# Two helices on a HEPN domain: questions about a minibinder's interface

## The starting design and how it sits

What is being bound, and by what? The target is a HEPN domain-containing protein from an Elusimicrobiota bacterium, and the binder is a 94-residue minibinder.

Target sequence: MEQKENLRELLAQGRLKPHKATAQGIGKLFAVVERDLVDAKVEGISLDRRFTIAYNVALQAGRALLAAEGYRTSGQAHHATIFQALRNLLGQEHHHLLDYMDDCRSKRNLAEYMGTEIASKQETEELIEEAQSFADLARSLIRRNYPHLLV

Starting design: NRQRQEQLRRRYYRKLRRARRQLRPQMTPQDKAALLEFSETFHGRAYEELSRQDSDEEVAEAAERILEEVLAQLGMPAEDAAFLRRLFRVARQQ

This is the structural model for those sequences.
Amino acid sequence: MEQKENLRELLAQGRLKPHKATAQGIGKLFAVVERDLVDAKVEGISLDRRFTIAYNVALQAGRALLAAEGYRTSGQAHHATIFQALRNLLGQEHHHLLDYMDDCRSKRNLAEYMGTEIASKQETEELIEEAQSFADLARSLIRRNYPHLLV
Amino acid sequence: NRQRQEQLRRRYYRKLRRARRQLRPQMTPQDKAALLEFSETFHGRAYEELSRQDSDEEVAEAAERILEEVLAQLGMPAEDAAFLRRLFRVARQQ
């Protein structure tokens, strides 16, 4: 009930738009996700790049899930809007993971503003693992609820 | 207050993530399946309850109480329950 009200606010603000997903569009998003998961595990690149790549995995998986639910983001702050919209669409059992992804978004933004390193090696490796889990969740929910989009 | 309680919950979920990462190299396929089966029920019951606690100790106690309730609810085999209890013990040590 409250989730639909918050979703209405995002739509009214123009931060969220109706969107008709296609299997081709979803497939392209997951192709990026799979490529980036491989790249994030390459230890020969900087921690900041690995963190950023893993964070992008979570973003694109979130975009795919949001698209399957019939929405796309629009306007400024669209990274935060992805996770905000998903919080209204997903059950409480997934909110701890959305909290984590929003924390990672904030960490990256603060580091960019301050000109500092984003995260430790341990935090970067944690995000790589959690981004994989989030991508798997997104794919499983789409398969369960919108199987025609995973052909 | 509510902000502090939410921070306590977020801290506990961080401990759970770190414990899962610590044990992951030793997880059998059965352990992974047990965790998958358990996780949605646990998180669905725990998320708001853990935000009603006033200390890290109270959060951990509530989480362990909910762990036992979910193990019973799902009828988890003894081996799977032992693994999940070990996970929460490791989380408390984080």
């Amino acid at each position: 009930m409250e989730q639909k009200e918050n979703l209405r606010e995002l739509l009214a603000q123009g931060r969220l738009k109706p969107h008709k997903a296609t299997a081709q569009g979803i497939g392209k998003l997951f192709a990026v996700v799979e490529r980036d998961l491989v790249d994030a595990k390459v230890e020969g690149i900087s921690l900041d790049r690995r963190f950023t790549i893993a964070y992008n995995v979570a973003l694109q998986a979130g975009r795919a899930l949001l698209a399957a639910e019939g929405y796309r983001t629009s306007g400024q702050a669209h990274h935060a809007t992805i996770f905000q919209a998903l919080r209204n669409l997903l059950g409480q059992e997934h909110h701890h993971l959305l909290d984590y992804m929003d924390d990672c978004r904030s960490k990256r933004n603060l580091a960019e503003y301050m000109g500092t390193e984003i995260a430790s090696k341990q935090e970067t490796e944690e995000l790589i693992e959690e981004a994989q889990s989030f991508a798997d969740l997104a794919r499983s929910l789409i398969r369960r609820n919108y199987p025609h989009l995973l052909v | 207050n509510r902000q502090r309680q939410e921070q306590l919950r977020r801290r506990y979920y961080r401990k759970l993530r770190r414990a899962r990462r610590q044990l992951r190299p030793q997880m059998t396929p059965q352990d992974k399946a047990a965790l998958l089966e358990f996780s949605e029920t646990f998180h669905g019951r725990a998320y708001e309850e853990l935000s009603r606690q006033d200390s890290d100790e109270e959060v951990a106690e509530a989480a362990e109480r909910i762990l036992e309730e979910v193990l019973a609810q799902l009828g988890m085999p003894a081996e799977d329950a032992a693994f999940l209890r070990r996970l929460f013990r490791v989380a408390r040590q984080q």

How does the binder sit? Two of its helices lie on target helices. Binder helix 1 is rich in arginine and faces an acidic surface: R10 forms salt bridges with target D99 and D103, while R20 and R21 reach target E125, E129 and E130. Y13 rests on target H96. On helix 2, Y47 hydrogen-bonds to target R87 and D99 and lies against Q92, H95, H96 and D99. Nearby, H43 hydrogen-bonds to H96, the backbone of G44 does so to Q92, and E40 sits close to E93, a like charge.

How should the answers be read? Structures and outcomes alike are computed, not measured, and real binding may differ. Each variant is compared with the parent, the best design so far, and replaces it only if it is predicted to be better.

## Around Y47 and its neighbors

What happens when R21Q/H43Y changes one residue on each helix? The variant is far inferior by the score, so the parent stays. Q21 keeps only its contact with target E126, losing the salt bridges to E125 and E129. Y43 still lies on E93 and H96 but no longer hydrogen-bonds to H96, and Y47 loses its contacts with D99 and H96. A likely factor is that neutral glutamine cannot replace arginine's charge, though the two changes are not separated.

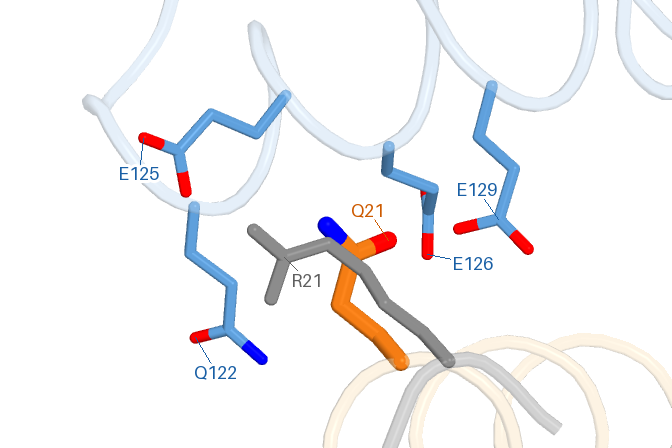
Old side chain in gray, new one in orange and target residues in blue: R21Q, with Q122, E125, E126 and E129 drawn. Throughout, dashed lines are the polar contacts of just the one model drawn; some don't hold up in repeat predictions, and the text doesn't count them.

Can the interface take R24E/Y47I? Predicted affinity decreases sharply, and the parent is kept. The variant has no reliably placed interface, so its new contacts cannot be read. In the parent, R24 only grazes target E129, whereas Y47 holds R87 and D99 by hydrogen bonds. Isoleucine has no hydroxyl to make such bonds, and glutamate brings negative charge towards an acidic patch; either could contribute.

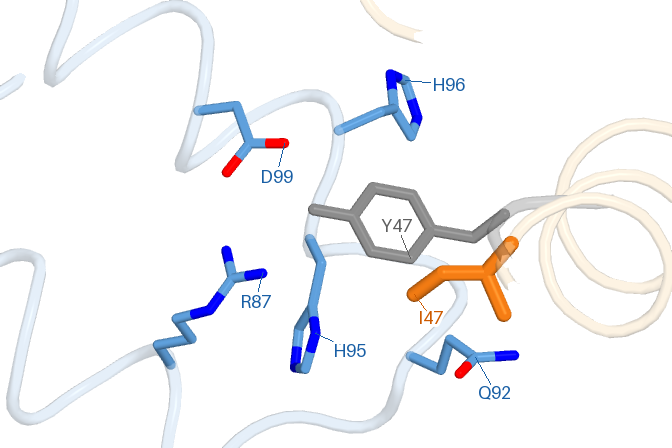
Y47I, with the variant laid onto the earlier design's pose and target residues R87, Q92, H95, H96 and D99 drawn.

What if the changes are milder, as in R10K/Y47F? Computed binding still goes down by a large margin, and the parent remains. F47 keeps its contacts with target Q92, H95 and H96 but loses D99 and both hydrogen bonds. K10 keeps its salt bridge to D103 but not the one to D99, which binder R9 picks up instead. H43 also loses its hydrogen bond to H96. The missing tyrosine hydroxyl probably matters, since the ring itself is retained.

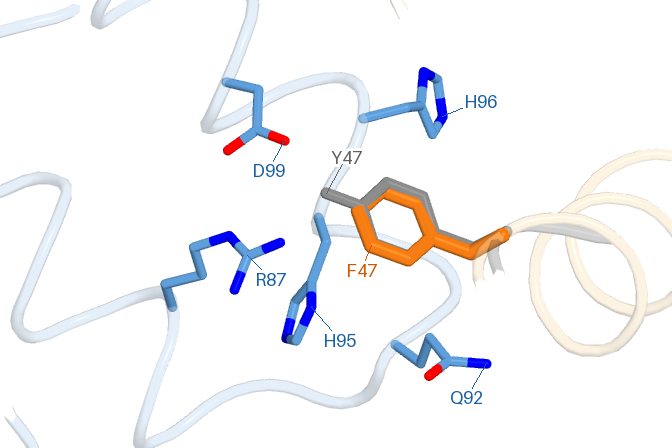
Y47F, with target residues R87, Q92, H95, H96 and D99 drawn.

Does R10H/Y47L fare differently? It is predicted to be strongly deleterious, and the parent stays in place. The model does not settle on a trustworthy arrangement, so only the old contacts are informative: R10 bridging target D99 and D103, and Y47 bonded to R87 and D99. Leucine offers neither ring nor hydroxyl, and histidine is a weaker source of positive charge than arginine, so both changes may cost something.

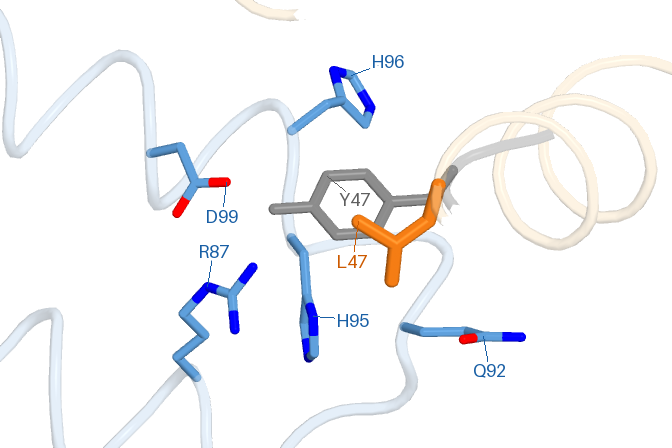
Y47L, with target residues R87, Q92, H95, H96 and D99 drawn.

How does H43Y/G44P affect the start of this helix-2 contact? The predicted effect is heavily negative, and the parent is unchanged. H43 had been hydrogen-bonded to target H96 and resting on E93, while G44 offered its backbone to Q92. Neither new residue is placed with confidence. Proline often disturbs a helix, which may upset the backbone contact, but the share due to H43Y is unknown.

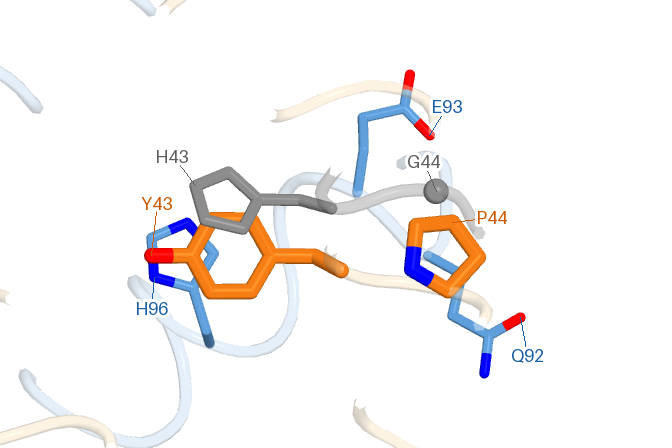
H43Y and G44P, with target residues Q92, E93 and H96 drawn.

## Along helix 1

What does R21M/M76I do, pairing a helix-1 change with one in a loop? This variant is superior by the score and becomes the new parent. M21 gives up arginine's salt bridges to target E125 and E129, yet lies against E125, E126 and E129. Meanwhile R17 gains a salt bridge with E130 and R20 one with E129. Perhaps neighboring arginines supply enough charge for a flexible, nonpolar side chain to serve here. Residue 76 has no steady target contact before or after, and its contribution is not isolated.

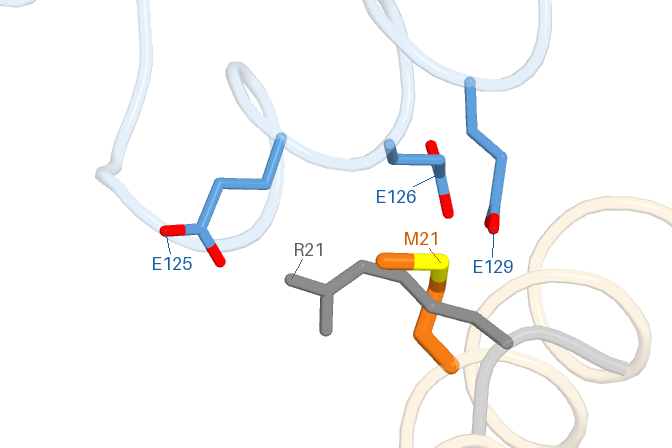
R21M, with target residues E125, E126 and E129 drawn.

Is Y13 replaceable by a polar residue, as in R2V/Y13Q? Computed binding goes down greatly, and the parent is retained. Y13 lay on target H96; Q13 has no steady target contact, and the whole binder adopts a different pose. Glutamine lacks the aromatic ring, a plausible reason for losing this anchor. R2 had only grazed target M1, and V2 does not hold it either.

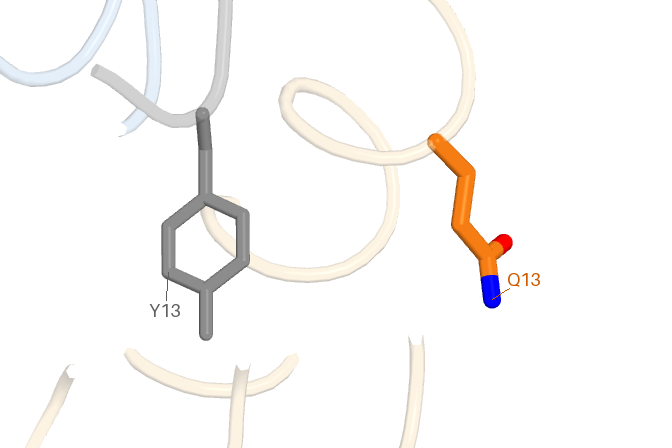
Y13Q, with the old binder laid onto the new pose and no target residue close enough to be drawn.

What becomes of the interface with R17H/S51L? Predicted affinity falls a long way, and the parent carries on. In the parent, R17 is a hub: its side chain hydrogen-bonds to H96, including the backbone, forms a salt bridge with E130, and lies against Y100, E126 and E130. Histidine is shorter and less reliably charged, so it probably cannot cover all of this. S51 had no steady target contact, and the variant's own contacts are too uncertain to read.

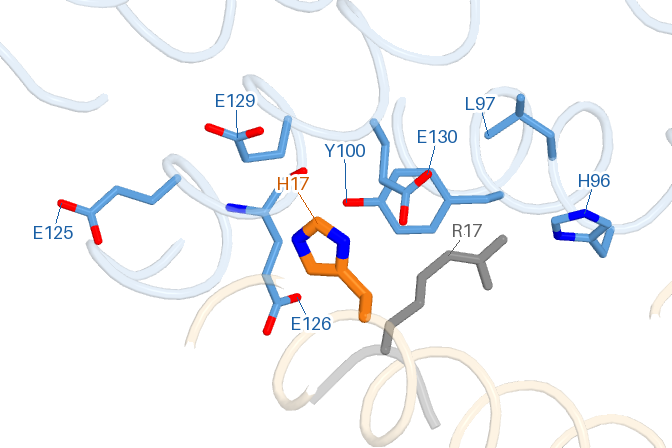
R17H, with target residues H96, L97, Y100, E125, E126, E129 and E130 drawn.

And R24Q/H43K, which removes one positive charge and adds another? It is far inferior by the score, leaving the parent as it was. R24 now forms a salt bridge with target E129, which neutral glutamine cannot make. H43 still hydrogen-bonds to H96 and touches E93. No dependable pose shows what K43 does instead, so the loss cannot be assigned to either position.

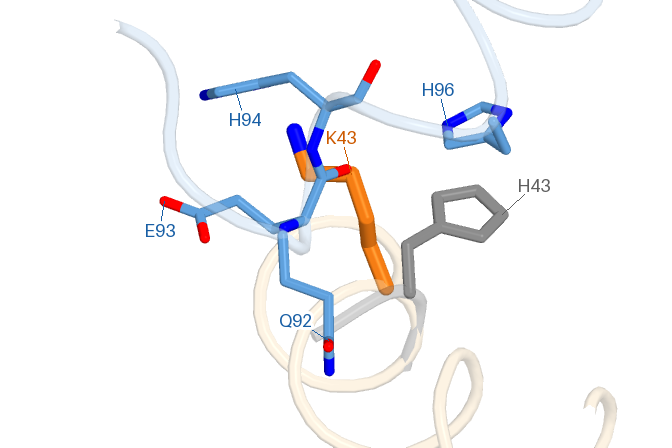
H43K, with the variant laid onto the earlier design's pose and target residues Q92, E93, H94 and H96 drawn.

Does Y13F/R18L, which keeps an aromatic ring at 13, hold up? It is predicted to be markedly deleterious, and the parent is kept. Y13 lies on target H96, and phenylalanine could in principle do the same. R18 forms a salt bridge with E123 that uncharged leucine cannot, which may explain part of the loss. With the modelled placement in doubt, the effect of Y13F stays open.

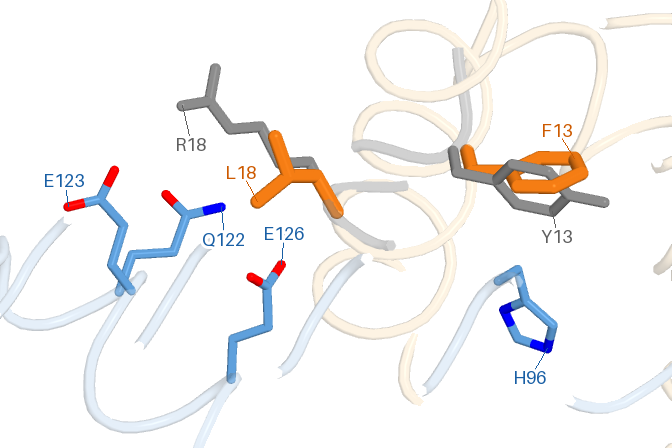
R18L and Y13F, with the variant laid onto the earlier design's pose and target residues H96, Q122, E123 and E126 drawn.

## Across both helices

What do E48T/S51I do at the edge of helix 2? The predicted effect is negative, by a clear but less drastic margin, and the parent holds. T48 still rests on target Q92, as E48 did, and residue 51 has no steady target contact either way. The contacts do not explain this result.

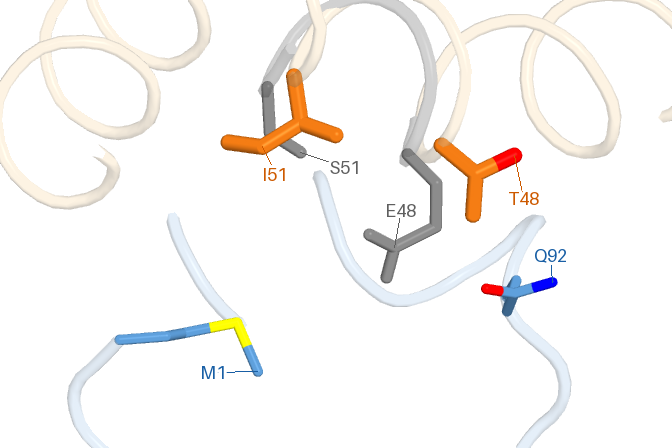
E48T and S51I, with target residues M1 and Q92 drawn.

What about E40L/S51G, also on helix 2? Predicted affinity increases, and this variant becomes the parent. E40 had lain against target H94 with its negative charge close to that of E93. L40 makes only marginal contact with both, so relief from repulsion is a likelier benefit than new contact. Residue 51 again touches nothing steadily, and its part in the gain is unknown.

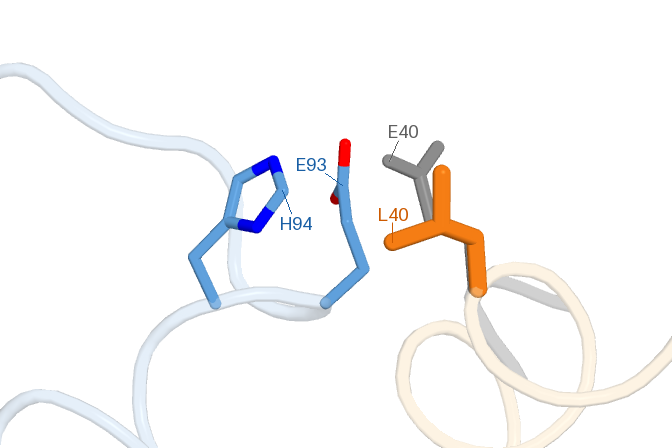
E40L, with target residues E93 and H94 drawn.

Can helix 1 accept R14K/M21P? Computed binding drops steeply, and the parent survives. R14 had a salt bridge with target D103, and M21 lay against E125 and E126. Lysine keeps the positive charge, whereas proline tends to kink or break a helix, making M21P the more suspect change. Without a well-defined pose, that remains an inference.

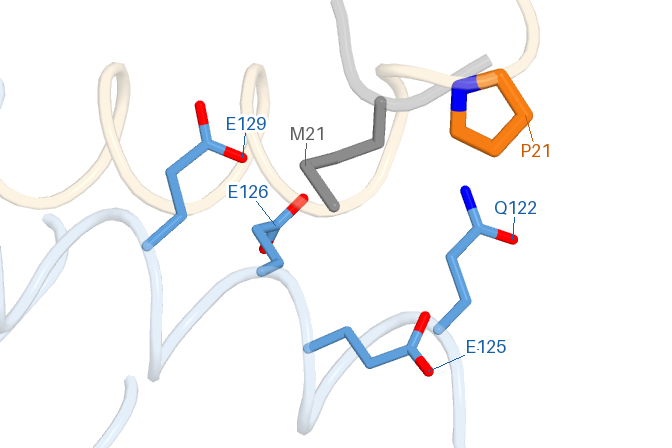
M21P, with the variant laid onto the earlier design's pose and target residues Q122, E125, E126 and E129 drawn.

Does R10I/Y13F work, with a nonpolar residue at 10? It is much inferior by the score, and the parent stays. F13 keeps its contact with target H96. I10, however, only brushes D99, where R10 had formed salt bridges with D99 and D103 and a hydrogen bond to the D99 backbone. Loss of that charge is the plainest explanation, though Y13F may add to it.

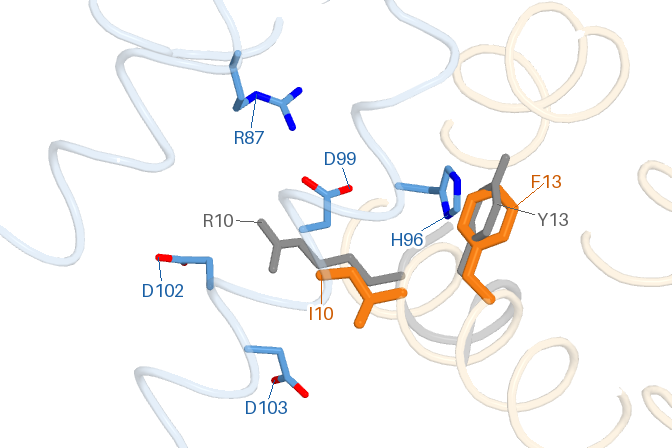
R10I and Y13F, with target residues R87, H96, D99, D102 and D103 drawn.

Finally, what does H43Q/Y47L do to the helix-2 center? The predicted effect is strongly negative, and the parent is not replaced. H43's hydrogen bond to target H96 and Y47's bonds to R87 and D99 are both put at risk, and the variant's pose is too uncertain to show what survives. Leucine cannot make a side-chain hydrogen bond, which probably hurts, while the effect of glutamine is not separable.

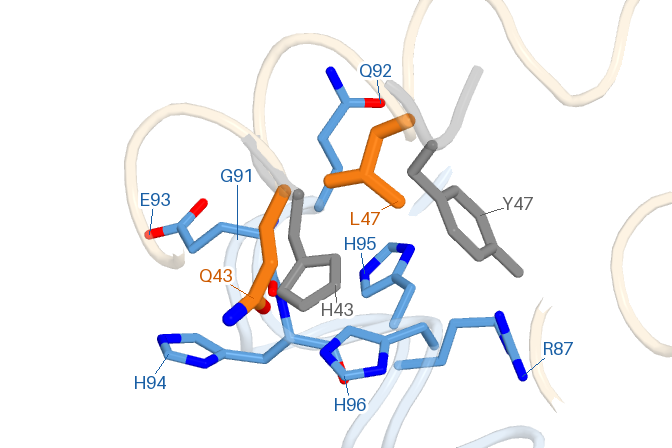
Y47L and H43Q, with the variant laid onto the earlier design's pose and target residues R87, G91, Q92, E93, H94, H95 and H96 drawn.

Which design ends up ahead? The overall best is the starting design with R21M, M76I, E40L and S51G, and it is predicted to be far better than the start.

Final design: NRQRQEQLRRRYYRKLRRARMQLRPQMTPQDKAALLEFSLTFHGRAYEELGRQDSDEEVAEAAERILEEVLAQLGIPAEDAAFLRRLFRVARQQ

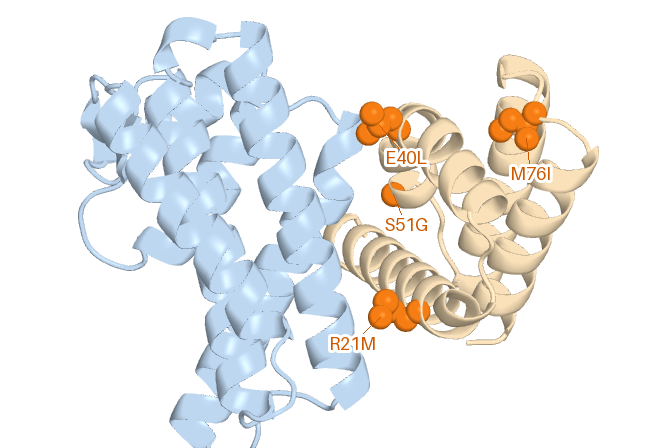
The whole final complex, with the target in pale blue, the binder in pale orange and the side chains that differ from the start as orange spheres.

## What this target wants from a binder

Which positions carry the interface? The predictions favor tyrosine at 47, where a ring meets Q92, H95 and H96 and a hydroxyl accompanies the bonds to R87 and D99. Isoleucine, phenylalanine and leucine all coincide with large predicted losses, though always beside a second change. Histidine at 43 and glycine at 44 are also favored, with the same caution.

What does helix 1 need? Positive charge facing the target's acids: arginine at 10 for D99 and D103, at 17 for E130, and at 14, 20 and 24 for their acidic partners. At 10, lysine, histidine and isoleucine all accompany large losses. R20 is never varied, so its case rests on contacts alone. Position 13 appears to want an aromatic ring against H96; whether phenylalanine suffices is unresolved.

Where is there room to move? Methionine at 21 and leucine at 40 appear in the improved designs, suggesting that not every site near an acid needs a charge, but each arrived with a partner change.

What is best avoided? The predictions speak against proline within these helices, against stripping positive charge from the acidic face, and against placing negative charge beside E93 or E129. They also advise care at 48 and 51, where contacts alone do not foretell the outcome.